Minibinder design against the periplasmic mercury ion-binding protein

Target, from Pseudomonadota: MKNLILIMSMFISFGVTAAEKTVTLDVPGMFCPTCPITVKKSLINVDGVKDVKVSLKDKTAIVTYEDEAADVEDLTFATENSGYPSTVRK

Starting binder: GIEEIIEIIESEDSPEILRQKLPIIFRKLRAAAIEMKRSGVADAREQIMDVHNRLSKKFRGMSEVRREIRDNFREAFEILRQ

This is the structural model for those sequences.
Amino acid sequence: MKNLILIMSMFISFGVTAAEKTVTLDVPGMFCPTCPITVKKSLINVDGVKDVKVSLKDKTAIVTYEDEAADVEDLTFATENSGYPSTVRK
Amino acid sequence: GIEEIIEIIESEDSPEILRQKLPIIFRKLRAAAIEMKRSGVADAREQIMDVHNRLSKKFRGMSEVRREIRDNFREAFEILRQ
Repeated sequence: MKNLILIMSMFISFGVTAAEKTVTLDVPGMFCPTCPITVKKSLINVDGVKDVKVSLKDKTAIVTYEDEAADVEDLTFATENSGYPSTVRK
Repeated sequence: GIEEIIEIIESEDSPEILRQKLPIIFRKLRAAAIEMKRSGVADAREQIMDVHNRLSKKFRGMSEVRREIRDNFREAFEILRQ
């Protein structure tokens, strides 16, 4: 039978998991109904970001990102330069 | 301007070689920021941030290089603000 099947079985057994992290950014300058759009756009354009959930009410952005592709400083830099400085919530 | 910088970034697949080109890229970036400010380019910050993201993507997992890139792009944004 084909050696390819055995190789596929070994890869399945070792399972490659991409390391994803979720971080909450405090974005205190979000005062307007359209502010979340700008903040989300700035974050989604960062390489490695997978999801962004922005809350105007809570003044937060919850960012899911690939740990090996991006770090937290990439995220805060993006929001800073969109006009919405942010800080990492503990 | 900006198009020239993007060409340099996009034509080089090797992070090691591209890293050696960073001083030239940063010099061209500052010149482009000055010109964009002089010409009154409306979306200058957006264009510069796009270049930043393209460049930073070339250096995945290389935190020190990405910090250097951020510091230099911060200088370009300051030129636009003045």

All complexes here are modeled, and their binding outcomes are predictions rather than measurements.

Candidate 1. Binder Asn53 to Tyr, in helix 3, where the asparagine only grazes target Asn45. Predicted binding versus the starting design: stronger. Tyrosine packs against target Asn45 and Val46 and hydrogen-bonds to the Ser42 backbone, probably because it reaches surface that asparagine cannot. This becomes the working design.

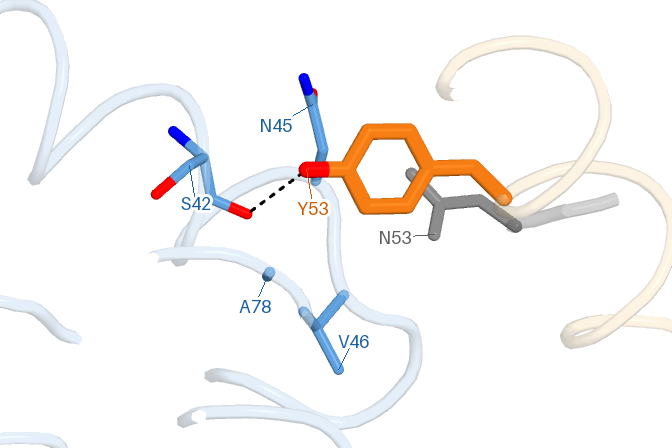
Asn53 to Tyr beside target Ser42, Asn45 and Val46, with the old side chain gray, the new one orange and target residues blue. The close-ups each come from a single predicted structure, whose polar contacts are dashed; the description keeps to bonds found in a majority of the models.

Candidate 2. Binder Arg60 to Leu. This loop arginine forms salt bridges with target Asp47 and Glu66 and rests against Ala69. According to the prediction, the mutation makes the binder far worse at holding the target. No reliable pose emerges, plausibly because leucine cannot pair with either acid.

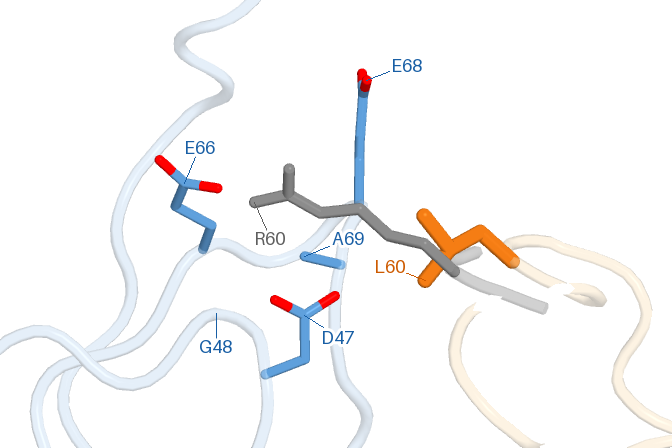
Arg60 to Leu, with target Asp47, Glu66 and Ala69.

Candidate 3. Binder Arg66 to Gly, in helix 4. The arginine pairs with target Asp47 and Asp74 and hydrogen-bonds to the Ala69 backbone. Put simply, this binder is expected to stick much less tightly. Its placement is uncertain. Glycine offers neither charge nor reach, and may also loosen the helix.

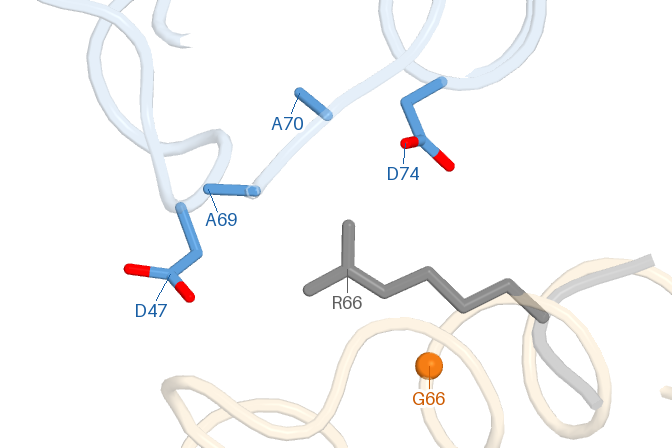
Arg66 to Gly, with target Asp47, Ala69 and Asp74.

Candidate 4. Binder Phe73 to Leu, in helix 4, where the ring just brushes target Phe77. The computed effect is about neutral for binding. Leucine packs against that same residue, while binder Arg66 trades target Asp47 and Ala69 for Asp71. The gains and losses may offset each other. The working design keeps Phe73.

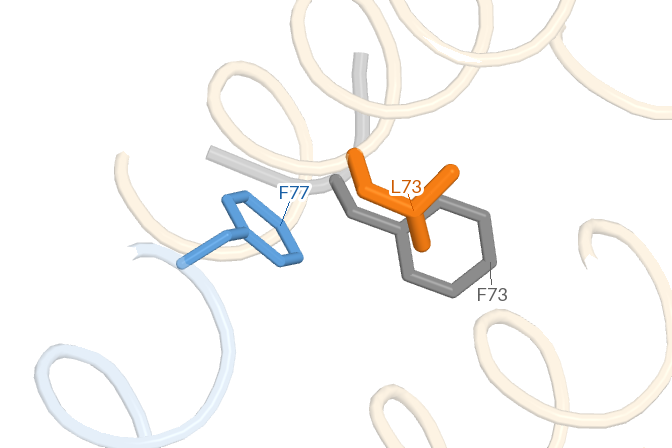
Phe73 to Leu, with target Phe77.

Candidate 5. Binder Arg66 to Ser, replacing the side chain that links target Asp47, Ala69 and Asp74. Modeled binding versus the working design: far weaker. The binder finds no dependable position. Since serine fares as poorly as glycine, the missing charge and length seem a likelier cause than glycine's flexibility.

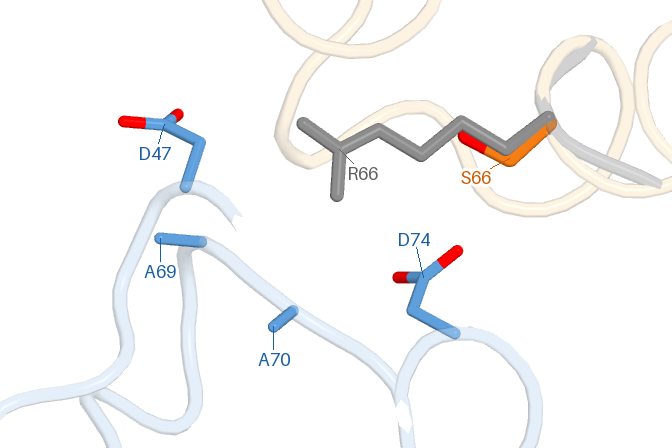
Arg66 to Ser, laid onto the earlier pose, with target Asp47, Ala69 and Asp74.

Candidate 6. Binder Arg60 to Pro, at the loop position bridging target Asp47 and Glu66. The prediction makes this binder much worse at holding the target. Proline only skims target Glu68, although binder Arg70 gains salt bridges to Asp71 and Glu73. As with leucine, losing Arg60's two charge pairs is the likely cost.

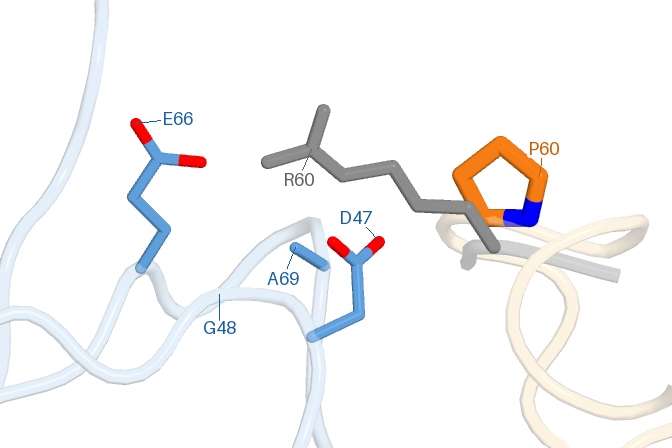
Arg60 to Pro, with target Asp47, Glu66 and Ala69.

Candidate 7. Binder Arg45 to Gln and Arg60 to Asn. Arg45, in helix 3, hydrogen-bonds to target Asn81, and Arg60 pairs with Asp47 and Glu66. In short, the binder is predicted to stick far less tightly, and its pose is unresolved. Losing Arg60 could suffice, given the earlier results, so the effect of Gln45 is unknown.

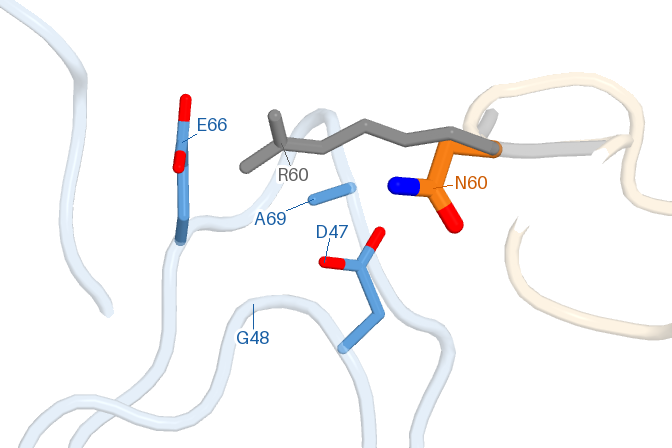
Arg60 to Asn, laid onto the earlier pose, with target Asp47, Glu66 and Ala69.

Candidate 8. Binder Met49 to Phe, in helix 3, where methionine lies against target Phe77 and Ala78. The predicted effect is strongly unfavorable for binding. The ring keeps both contacts and adds target Asn81, but binder Arg45 and Tyr53 lose their hydrogen bonds, and Arg66 releases target Asp47. A rigid ring may displace neighbors that flexible methionine accommodates.

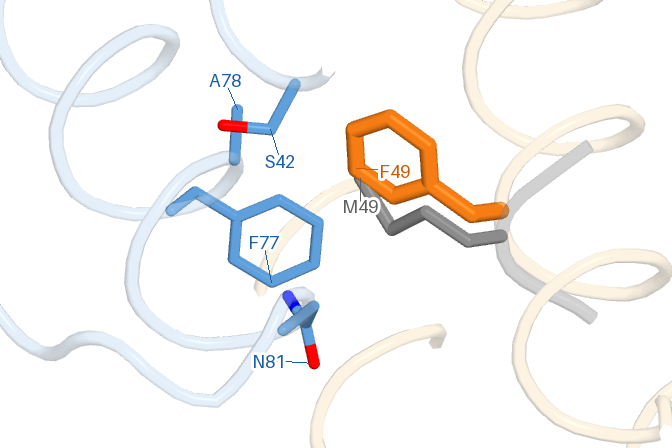
Met49 to Phe, with target Phe77, Ala78 and Asn81.

Candidate 9. Binder Ser63 to Asp and Arg70 to Tyr, both in helix 4. Ser63 hydrogen-bonds to target Asp71, while Arg70 pairs with Asp74 and lies along Glu73 and Phe77. Computed binding versus the working design: much weaker. No trustworthy pose results. Adding an acid and removing a base could both hurt on this acidic surface, but their effects cannot be separated.

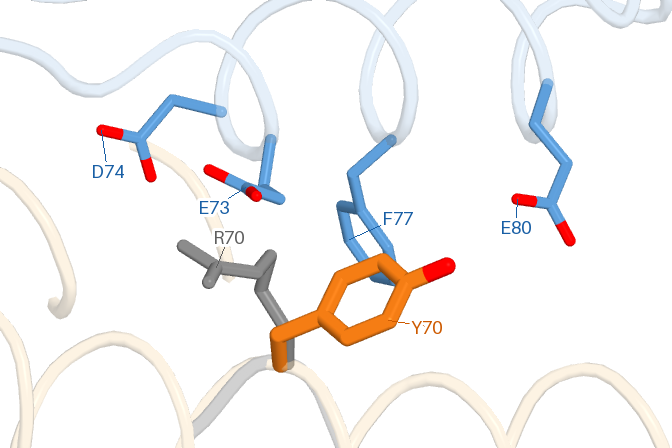
Arg70 to Tyr, laid onto the earlier pose, with target Glu73, Asp74 and Phe77.

Candidate 10. Binder Lys57 to Arg and Ser63 to Lys. Lys57, in helix 3, rests on target Asp47, and Ser63 hydrogen-bonds to Asp71. According to the model, the pair makes the binder better at holding the target. The new side chains pack against those same acids without forming salt bridges. Extra positive charge may help, though neither mutation can be credited alone. Both enter the working design.

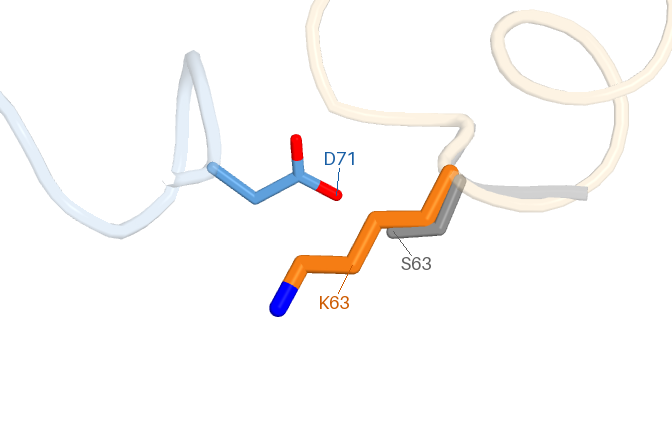
Ser63 to Lys, with target Asp71.

Candidate 11. Binder Phe73 to Leu, now in the updated working design, where the ring still only grazes target Phe77. Put plainly, the binder is expected to stick much less tightly. Leucine also makes scant contact, and binder Gly61 loses a backbone hydrogen bond to target Ala69. The contacts do not readily explain why a previously neutral mutation now costs so much.

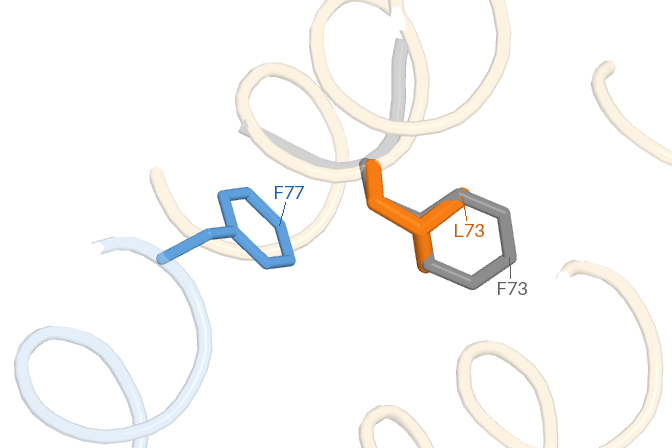
Phe73 to Leu, with target Phe77.

Candidate 12. Binder Arg57 to Asp and Lys63 to Tyr. The old residues lie against target Asp47 and Asp71, respectively. The modeled effect is highly unfavorable for binding, and the complex has no credible arrangement. Removing two positive charges while placing an acid near target Asp47 probably spoils the charge match, though neither mutation is isolated.

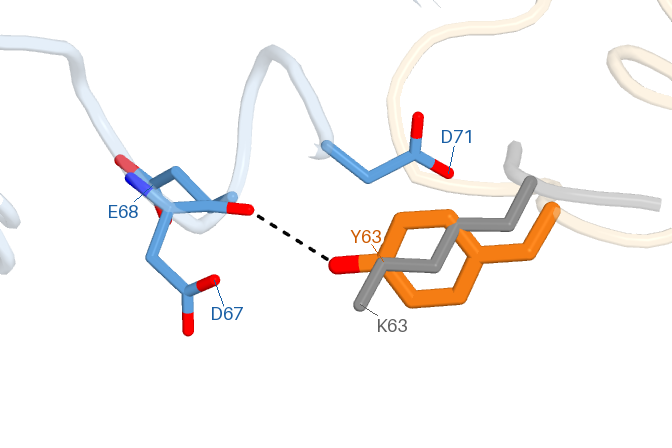
Lys63 to Tyr, with target Asp67, Glu68 and Asp71.

Candidate 13. Binder Ser56 to His, in helix 3, where serine has no lasting contact with the target. Predicted binding versus the working design: stronger. Histidine packs against target Asp74 and hydrogen-bonds to it. Binder Gly61 and Arg66 gain hydrogen bonds to the target Glu68 backbone, while giving up links to Ala69 and Asp47, respectively. The polar ring seems to span a gap that serine leaves open. His56 joins the working design.

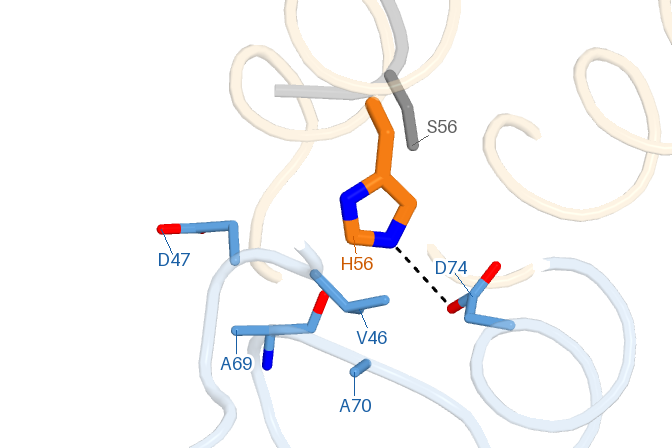
Ser56 to His, with target Val46, Asp47 and Asp74.

Candidate 14. Binder His52 to Arg, in helix 3, where histidine sits against target Phe77. By the prediction, the binder becomes far worse at holding the target. Its position cannot be assigned with confidence. A compact ring may suit this aromatic neighbor better than a long, charged chain.

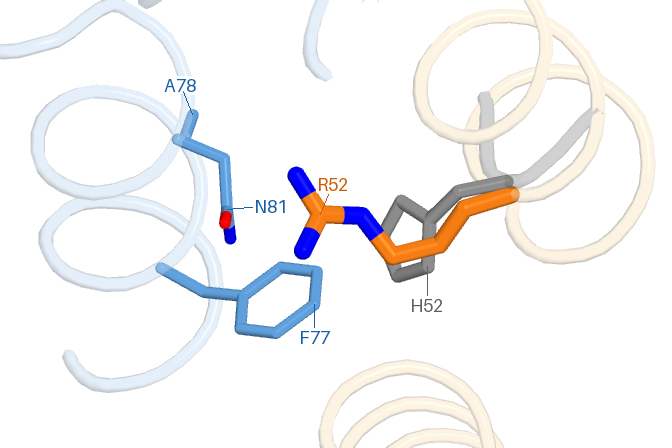
His52 to Arg, laid onto the earlier pose, with target Phe77, Ala78 and Asn81.

Candidate 15. Binder Arg66 to Pro and Arg74 to Trp, both in helix 4. Arg66 now pairs with target Asp71 and Asp74 and hydrogen-bonds to the Glu68 and Ala69 backbone, while Arg74 leans on target Phe77. Simply put, the binder is predicted to stick far less tightly, with no settled pose. Losing Arg66 could again suffice, and proline may distort the helix, so Trp74 cannot be judged.

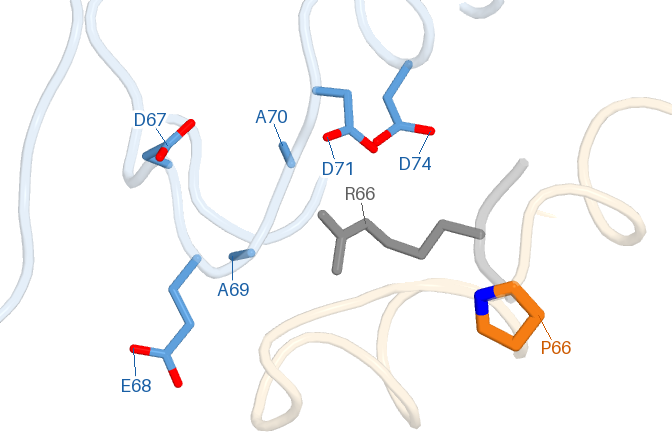
Arg66 to Pro, laid onto the earlier pose, with target Glu68, Ala69, Asp71 and Asp74.

Candidate 16. Binder His56 to Met, replacing the ring that packs against and hydrogen-bonds to target Asp74. The computed effect is unfavorable for binding. Methionine hardly reaches the acid, and binder Gly61 and Arg66 lose their bonds to the target Glu68 backbone. Together with the serine result, this suggests the position needs both reach and a hydrogen-bond donor.

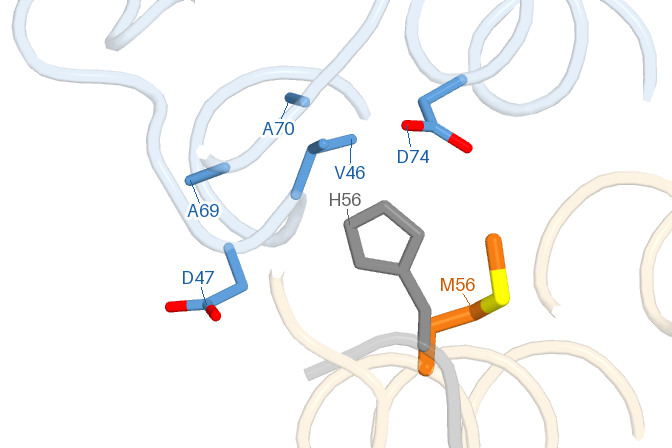
His56 to Met, with target Val46, Asp47 and Asp74.

Candidate 17. Binder Tyr53 to Ile and Arg57 to Ile. Tyr53 covers target Asn45 and Val46 and bonds to the Ser42 backbone, while Arg57 rests on Asp47. Modeled binding versus the working design: far weaker. Ile53 only brushes Asn45, and Ile57 keeps its contact with Asp47. Binder Lys63 gains target Asp67, but the bonds to the Glu68 backbone disappear. The loss of tyrosine's reach and of arginine's charge may both contribute.

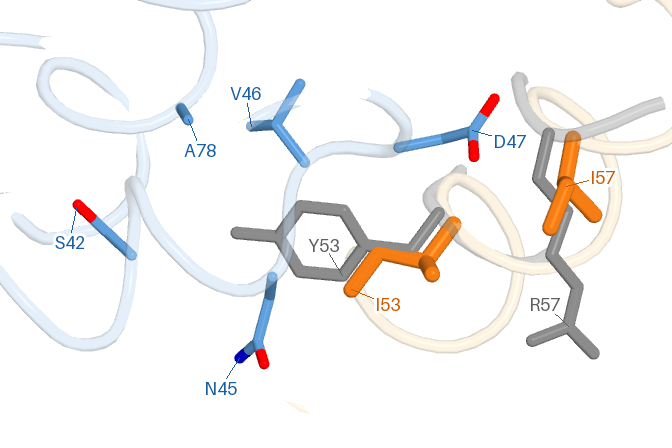
Tyr53 to Ile and Arg57 to Ile, with target Ser42, Asn45, Val46 and Asp47.

The best design overall is candidate 13, which carries Asn53 to Tyr, Ser56 to His, Lys57 to Arg and Ser63 to Lys. It is predicted to bind far better than the starting design, with a confidently modeled interface.

Final binder: GIEEIIEIIESEDSPEILRQKLPIIFRKLRAAAIEMKRSGVADAREQIMDVHYRLHRKFRGMKEVRREIRDNFREAFEILRQ

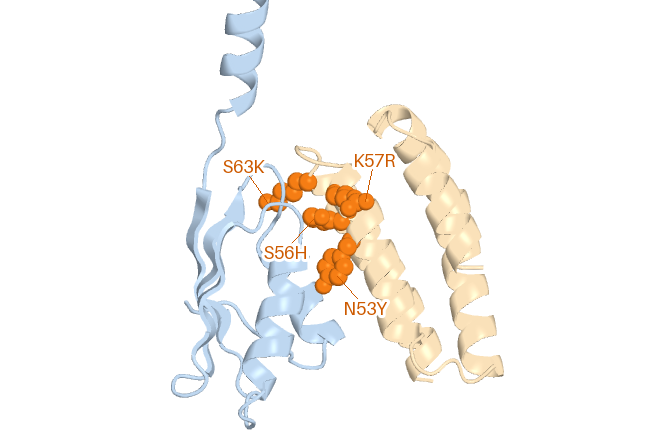
The final complex, with the target pale blue, the binder pale orange and side chains that differ from the start as orange spheres.

The predictions favor a binder that meets this target's acidic patch with long, positive side chains. Binder Arg60 pairs with target Asp47 and Glu66, and binder Arg66 and Arg70 pair with target Asp71 and Asp74. The evidence is clearest for Arg60 and Arg66, since Arg70, like the favored Arg57 and Lys63, is only changed alongside another position. Polar rings are favored at binder positions 53 and 56: tyrosine for target Ser42, Asn45 and Val46, and histidine for target Asp74. Target Phe77 is surrounded by binder Met49, His52, Arg70, Phe73, Arg74 and Phe77, with binder Arg45 bonding to target Asn81 nearby.

The predictions argue against removing Arg60 or Arg66, and against phenylalanine at binder position 49, arginine at 52, methionine at 56 and, depending on the background, leucine at 73. Acids at 57 or 63 also look unsuitable, though that evidence comes only from paired mutations.